# Shaping a nanobody against CutA1

CutA1 is a small bacterial protein named for its link to divalent ion tolerance. The site addressed here spans helical surfaces, strands bearing aromatic and acidic side chains, and the loops beside them.

The target sequence: MTPYIQVVTTVADRTVAERLAAHLLEQRLAACVQITPCTSWYRWQGAIEQGEEMVCTVKSRRDLFPELCRAVRALHPYEVPEILASPVVDGGESYLHWLEQELRPAKED

The starting nanobody (VHH): EVQLLESGGGEVQPGGSLRLSCAASGFTIGDSAMSWYRQAPGKQREWVSVIFLDGSTAYAESVKGRFTISRDNAKNTLYLQMSSLRAEDTAVYYCAKYVGPGASERLAYWGQGTLVTVKP

All structures and binding outcomes described here were calculated, and none was measured. Residues are numbered sequentially along each chain, without an antibody numbering scheme.

At the start, the binder's framework residues Tyr37 and Trp47 met the target around Asp13, while its CDR2 loop lay against the helices. CDR3 reached from the target's Tyr78 and Glu79 across to Tyr42, Trp44 and Glu49. Each new design was made from, and compared with, the best so far, called the working design.

## CDR3 along the strands

The S104G design was predicted to bind better. In CDR3, Ser104 had hydrogen-bonded to the target's Glu49 and, through its backbone, to Tyr42. Glycine made almost no contact, but the binder's Ala103 and Arg106 gained backbone hydrogen bonds to the target's Glu53 and Trp44, respectively. Removing the side chain may have let the surrounding loop settle more comfortably. The change was carried forward.

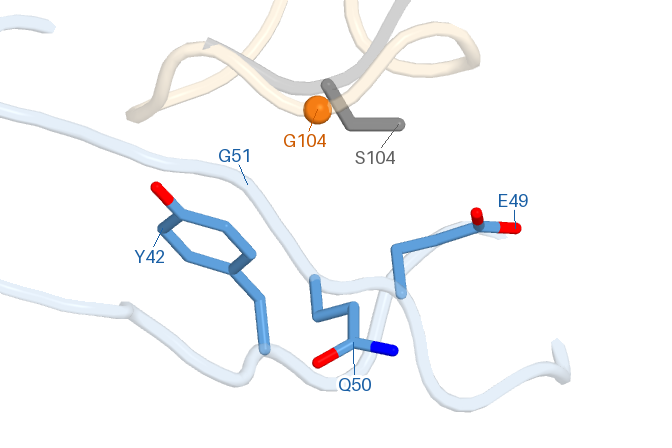
S104G, with the old side chain in gray, the new residue in orange and the target's Tyr42, Glu49, Gln50 and Gly51 in blue. Here and below, any dashes link polar atoms that lie close in one sampled model; the text goes by what most predictions agree on, which may be fewer bonds.

L107K was strongly disfavored by the calculation. Further along CDR3, Leu107 had rested against the target's Tyr42, Trp44 and Glu49. With lysine, the binder could not be placed reliably, so there were no new contacts to interpret. A charged group may be costly beside those aromatic rings, even with a glutamate nearby.

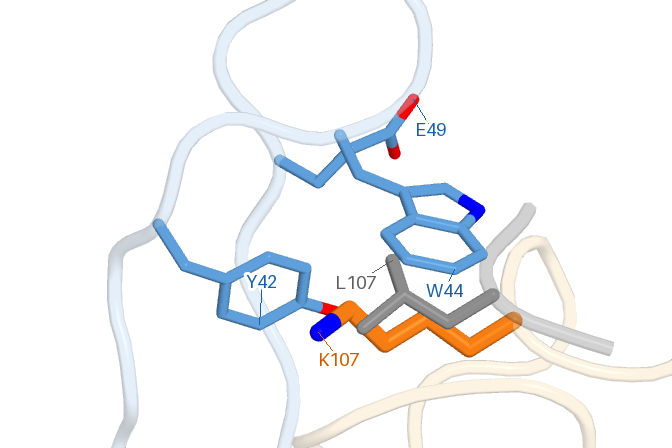
L107K beside the target's Tyr42, Trp44 and Glu49.

A58L + L107A gave a better predicted binder. In CDR2, Ala58 had only grazed the target's Arg19, whereas leucine reached across Thr15, Val16 and Arg19, a helical surface with nonpolar atoms to cover. In CDR3, alanine gave up most of Leu107's contact with the target's Tyr42, Trp44 and Glu49. The added helix packing is a plausible source of the gain, but neither change was tested alone. Both entered the working design.

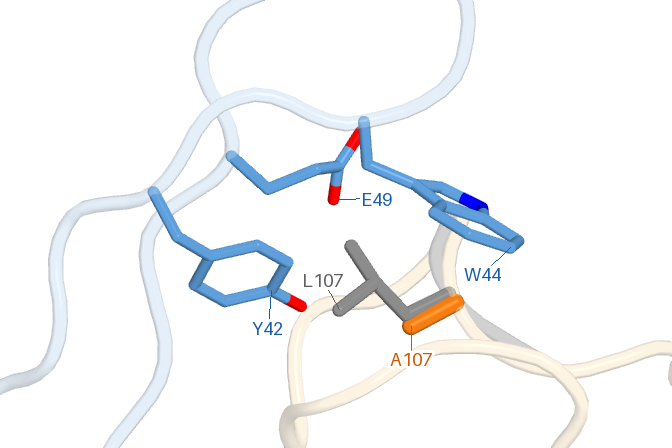
L107A with the target's Tyr42, Trp44 and Glu49.

## CDR2 against the helices

F52I was far inferior by the score. The binder's Phe52 had spanned the target's Val16, Leu75 and His76, and isoleucine retained only Leu75. The binder's Leu58 also lost its packing against Thr15. Both side chains are hydrophobic, so the difference probably lay in shape: a broad ring can bridge parts of a surface that a shorter, branched chain cannot.

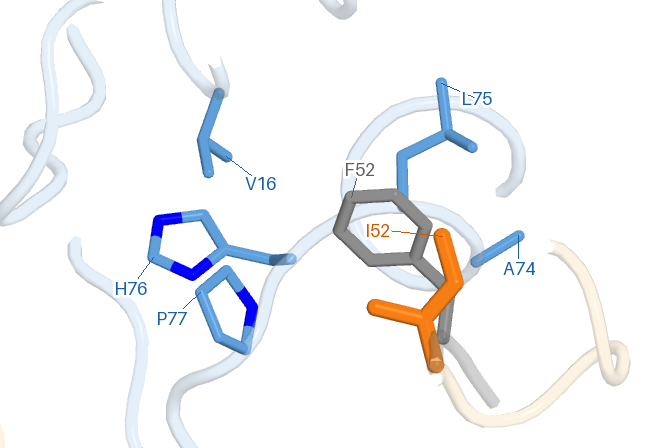
F52I among the target's Val16, Ala74, Leu75, His76 and Pro77.

D54S left predicted binding essentially unchanged. The binder's Asp54 had leaned on the target's Ala74, which serine scarcely reached. That contact, and the negative charge, apparently contributed little. The working design kept aspartate.

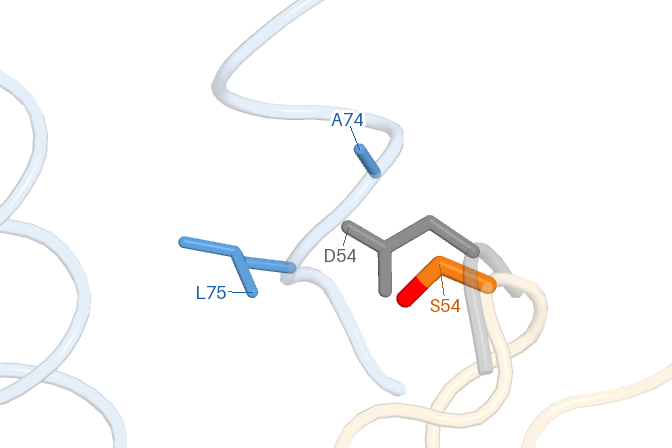
D54S next to the target's Ala74 and Leu75.

## The middle of CDR3

The calculation favored G102H. The binder's Gly102 had made little contact, while histidine hydrogen-bonded to the target's Thr10 and Glu53 and fitted against Ser40, Tyr42, Glu53 and Glu82. Its backbone bonded to Tyr42, and the neighboring binder residue Ala103 regained backbone bonds to Tyr42 and Glu53. Histidine offers a flat ring with polar nitrogens, which seems well suited to a partly aromatic, partly acidic pocket. It joined the working design.

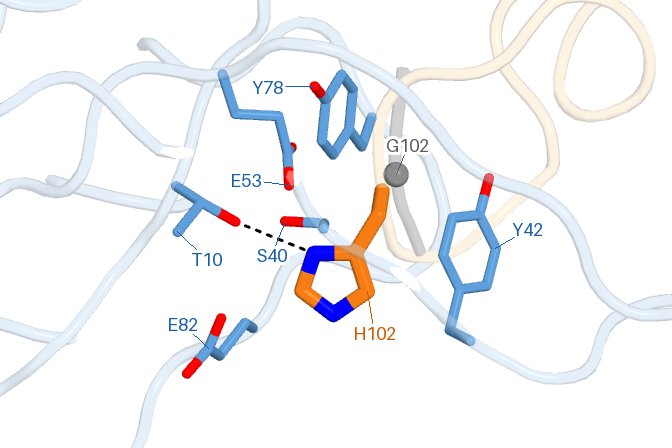
G102H among the target's Thr10, Ser40, Tyr42, Glu53, Tyr78 and Glu82.

Y59V + G104R was predicted to bind much worse. Position 59 in CDR2 only brushed the target's Thr15, whether as tyrosine or valine. Arg104 reached away from the strands where glycine had sat, bonding to the backbone of the target's Ala12 and forming a salt bridge with Asp13. Meanwhile, the binder's Ala103 lost its packing against Ala12 and Glu53, and Pro101 lost Tyr42. Arginine may have disturbed its neighbors, though an effect of Y59V could not be excluded.

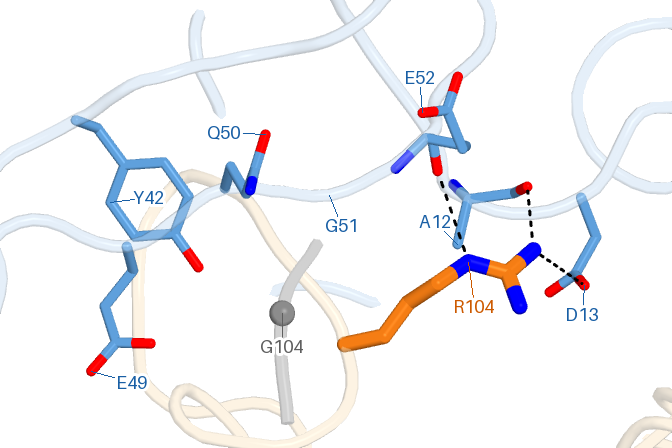
G104R with the target's Ala12, Asp13, Tyr42 and Glu49 through Glu52.

G104V produced a far poorer predicted binder. Valine pressed against the target's Tyr42, Glu49 and Gln50, which glycine had merely skimmed. However, the binder's His102 lost contact with Glu82, and Ala103 lost both its backbone bond to Tyr42 and its packing against Gly51. A branched side chain probably restricted the loop in a way that the added contact could not repay.

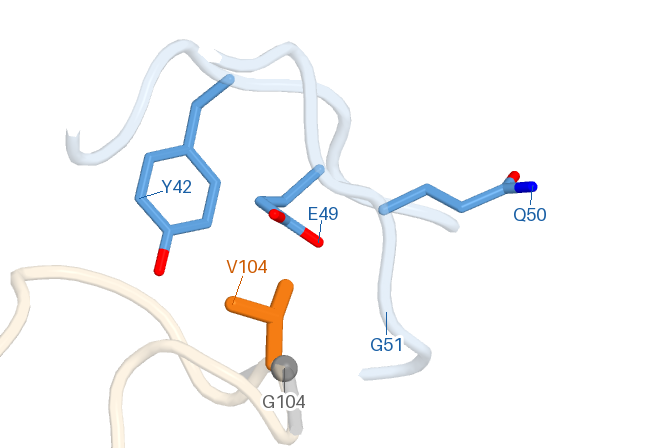
G104V beside the target's Tyr42, Glu49, Gln50 and Gly51.

## CDR3 beside the target's Tyr78

Y98K came out about level by the score. Near the beginning of CDR3, lysine lay against the target's Tyr78 as tyrosine had, and a backbone-to-backbone hydrogen bond formed with Glu79. The binder's Ala103 lost contact with Ala12. Lysine's long carbon chain may have stood in for the ring, but the change was not kept.

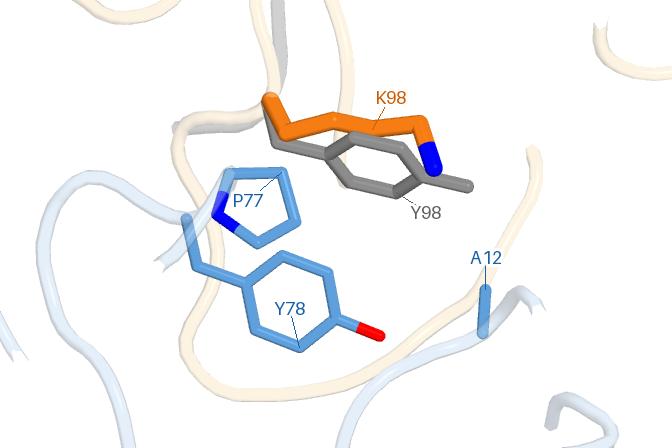
Y98K near the target's Ala12, Pro77 and Tyr78.

Y98V was neither favored nor disfavored by the calculation. Valine also preserved the packing with the target's Tyr78 and made the backbone bond to Glu79, while the binder's Tyr37 lost its hydrogen bond to Asp13. Quite different side chains thus seemed able to supply the basic contact here. Tyr98 stayed in the working design.

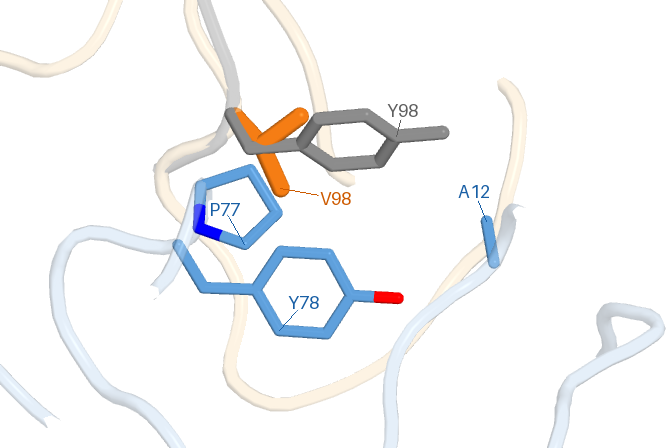
Y98V near the target's Ala12, Pro77 and Tyr78.

## CDR3 around the target's Tyr42 and Trp44

With H102P, predicted binding became much worse. Proline lost histidine's network around the target's Thr10, Tyr42 and Glu53 and contacted only Val80. The binder shifted on the target, so that its Pro101 left Tyr42 and Trp44, and even Thr57 in CDR2 lost its bond to Arg19. New backbone bonds from the binder's Val99 to Glu79 and Val80 did not compensate. Proline cannot donate hydrogen bonds and constrains the backbone, and both properties may have mattered.

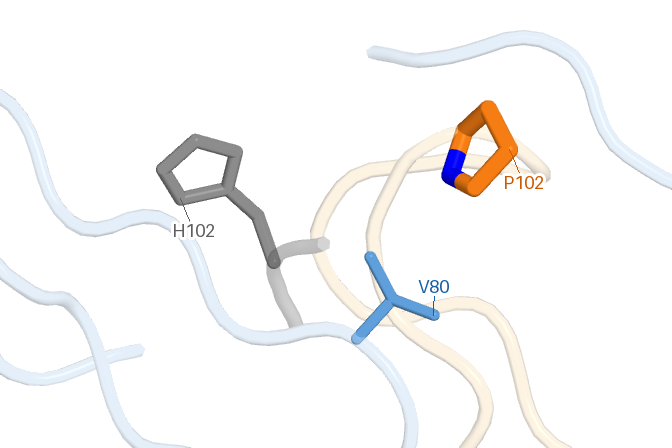
H102P and the target's Val80, with the old binder laid onto the new pose.

P101S was heavily disfavored by the calculation. The binder's Pro101 had nestled against the target's Tyr42 and Trp44, whereas serine hydrogen-bonded to the backbone of Val80. Next door, the binder's His102 lost its bonds to Thr10 and Tyr42. Proline rings pack well against aromatic faces, and this one probably also helped to aim the histidine.

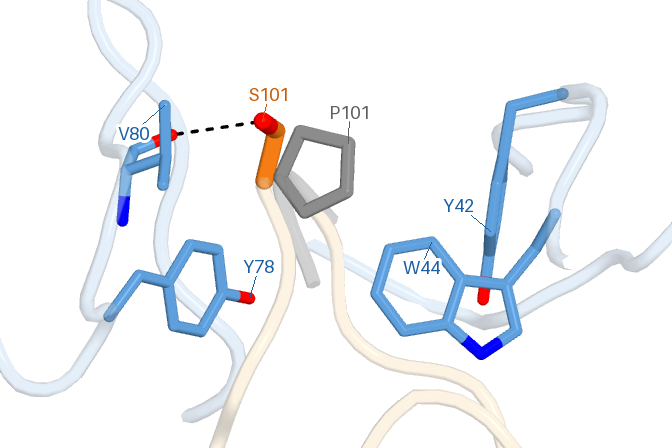
P101S with the target's Tyr42, Trp44, Tyr78 and Val80.

The H102I design was far inferior by the score. No trustworthy arrangement of the complex emerged, leaving isoleucine's contacts unknown. Its side chain could not have reproduced histidine's hydrogen bonds to the target's Thr10 and Glu53. Since glycine had been tolerated here, branched, nonpolar bulk may suit this pocket less than leaving it empty.

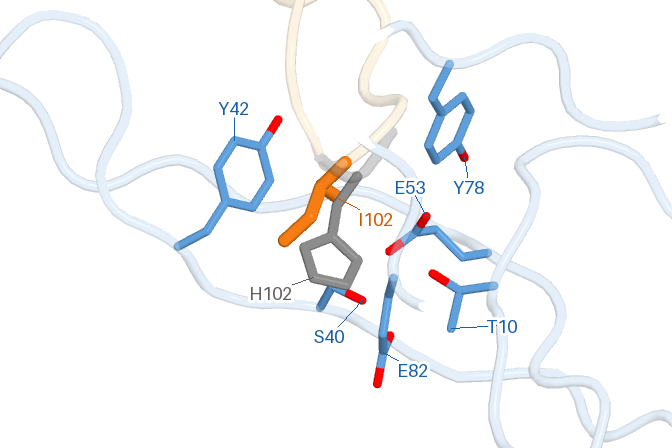
H102I with the target's Thr10, Ser40, Tyr42, Glu53, Tyr78 and Glu82.

V99R made a poorer predicted binder. The binder's Val99 had sat loosely near the target's Trp44, Glu79 and Val80. Arginine lay along Trp44 and hydrogen-bonded to Gln45, but the binder's Ala103 lost backbone bonds to Tyr42 and Tyr78. The new interactions seem to have come at the expense of the fit further along the loop.

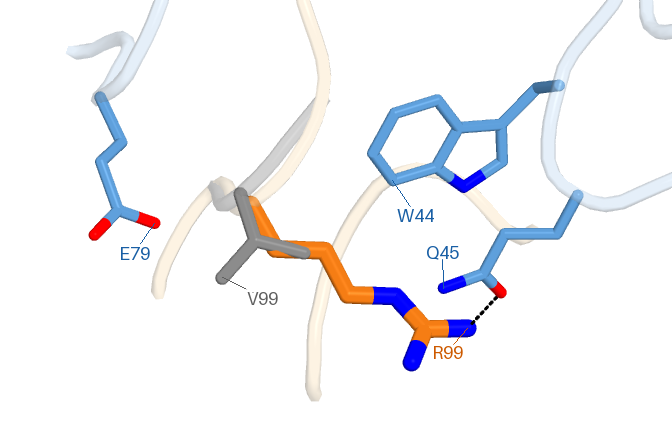
V99R beside the target's Trp44, Gln45 and Glu79.

G104S, which restored the starting residue, was predicted to bind worse. Unlike glycine, serine hydrogen-bonded to the target's Tyr42 and Glu49. Yet those same residues lost their bonds to the binder's backbone at Ala103 and Glu105, respectively. This agreed with the other designs at position 104, suggesting that glycine was valuable for what it allowed its neighbors to do.

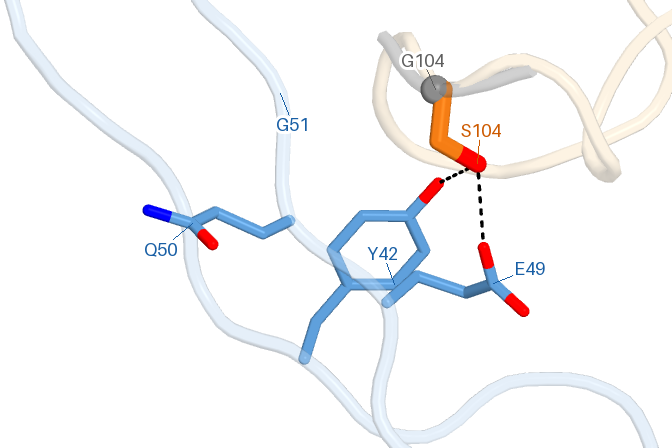
G104S beside the target's Tyr42, Glu49, Gln50 and Gly51.

The calculation strongly disfavored G100L. The binder's Gly100 had hardly engaged the target, and leucine now covered Tyr42 and Trp44. The binder's Pro101 lost contact with exactly those rings, and His102 lost its bond to Thr10. Leucine appeared to compete for a surface that the loop already used well.

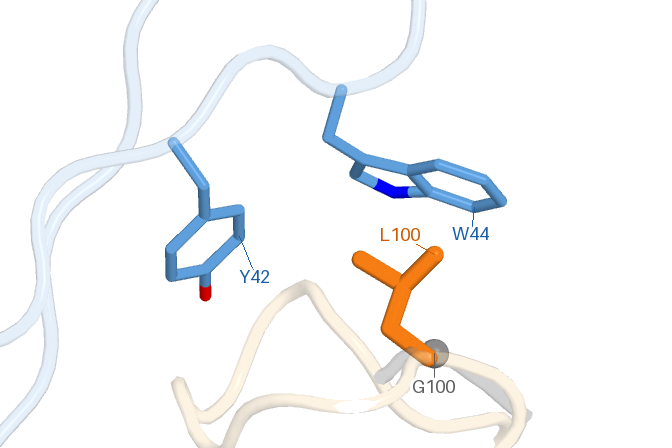
G100L against the target's Tyr42 and Trp44.

P101Y was a much poorer predicted binder. Where the binder's proline had met the target's Tyr42 and Trp44, tyrosine met Trp44 and Val80, and the binder's Ala103 came away from Gly51. The larger ring evidently could not replace proline's compact fit or its constraint on the backbone.

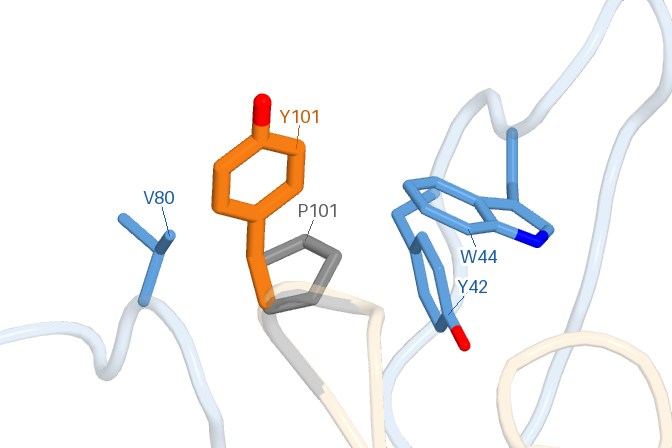
P101Y with the target's Tyr42, Trp44 and Val80.

P101F was also predicted to bind far worse. Phenylalanine likewise kept the target's Trp44 and exchanged Tyr42 for Val80, and the binder's Ala103 again lost Gly51. Tyrosine's hydroxyl was therefore unlikely to have been the problem. Small or large, every replacement tried for Pro101 gave up its packing against Tyr42.

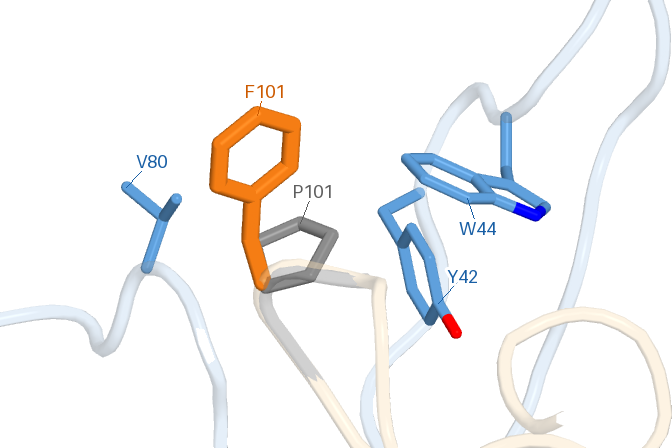
P101F with the target's Tyr42, Trp44 and Val80.

## CDR3 facing the target's loops

Y98W was superior by the score. The binder's Tyr98 had packed only against the target's Tyr78, while tryptophan extended across Ala12, Pro77 and Tyr78 and made a backbone-to-backbone hydrogen bond with Glu79. No contacts were lost elsewhere. Lysine and valine had made the same bond without a predicted benefit, so the wider reach of the indole ring was the likelier explanation. The change was kept.

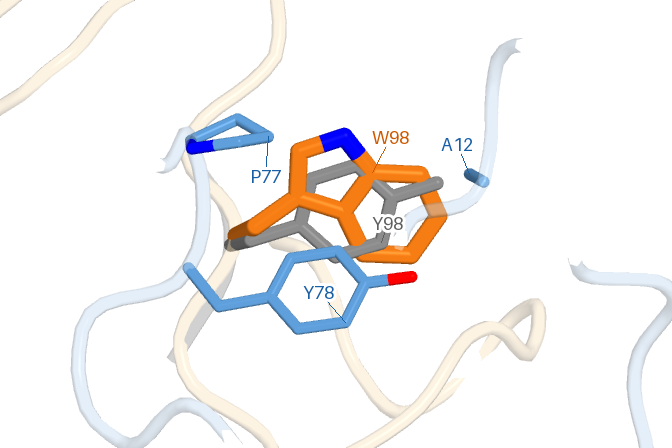
Y98W near the target's Ala12, Pro77 and Tyr78.

## The whole interface

The best design overall carried A58L + Y98W + G102H + S104G + L107A. It was predicted to bind far better than the starting nanobody, and its interface was modelled with confidence.

Its sequence: EVQLLESGGGEVQPGGSLRLSCAASGFTIGDSAMSWYRQAPGKQREWVSVIFLDGSTLYAESVKGRFTISRDNAKNTLYLQMSSLRAEDTAVYYCAKWVGPHAGERAAYWGQGTLVTVKP

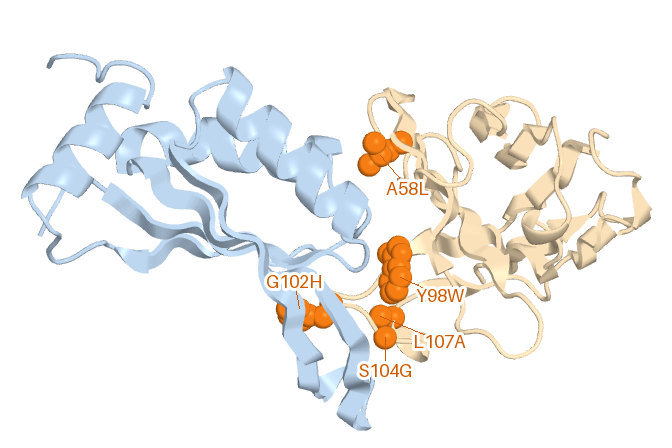
The final complex, with the target in pale blue, the binder in pale orange and the side chains that differ from the start as orange spheres.

At the target's strands, the predictions favored a closely fitted CDR3. Binder position 101 called for proline against the target's Tyr42 and Trp44, and position 102 for histidine's polar ring beside Thr10 and Glu53. Glycine was preferred at 100 and 104, probably because it left room for that pair and for Ala103's backbone bonds. The binder's Lys97 and Arg106 formed salt bridges with Glu79 and Glu49, respectively, although neither was varied.

At the target's loops and helices, the predictions favored broad aromatic side chains: tryptophan at binder position 98 over Ala12, Pro77 and Tyr78, and phenylalanine at 52 across Val16, Leu75 and His76. Leucine at 58 and alanine at 107 were favored as a pair, while the unchanged framework residues Tyr37 and Trp47 covered the area around the target's Asp13.

The predictions argued against lysine at 107, isoleucine at 52, arginine at 99, added bulk at 100 or 104, and replacing Pro101 or His102. Several disfavored changes made attractive contacts of their own while their neighbors lost theirs. On this target, a new side chain was best judged by how the whole loop fitted around it.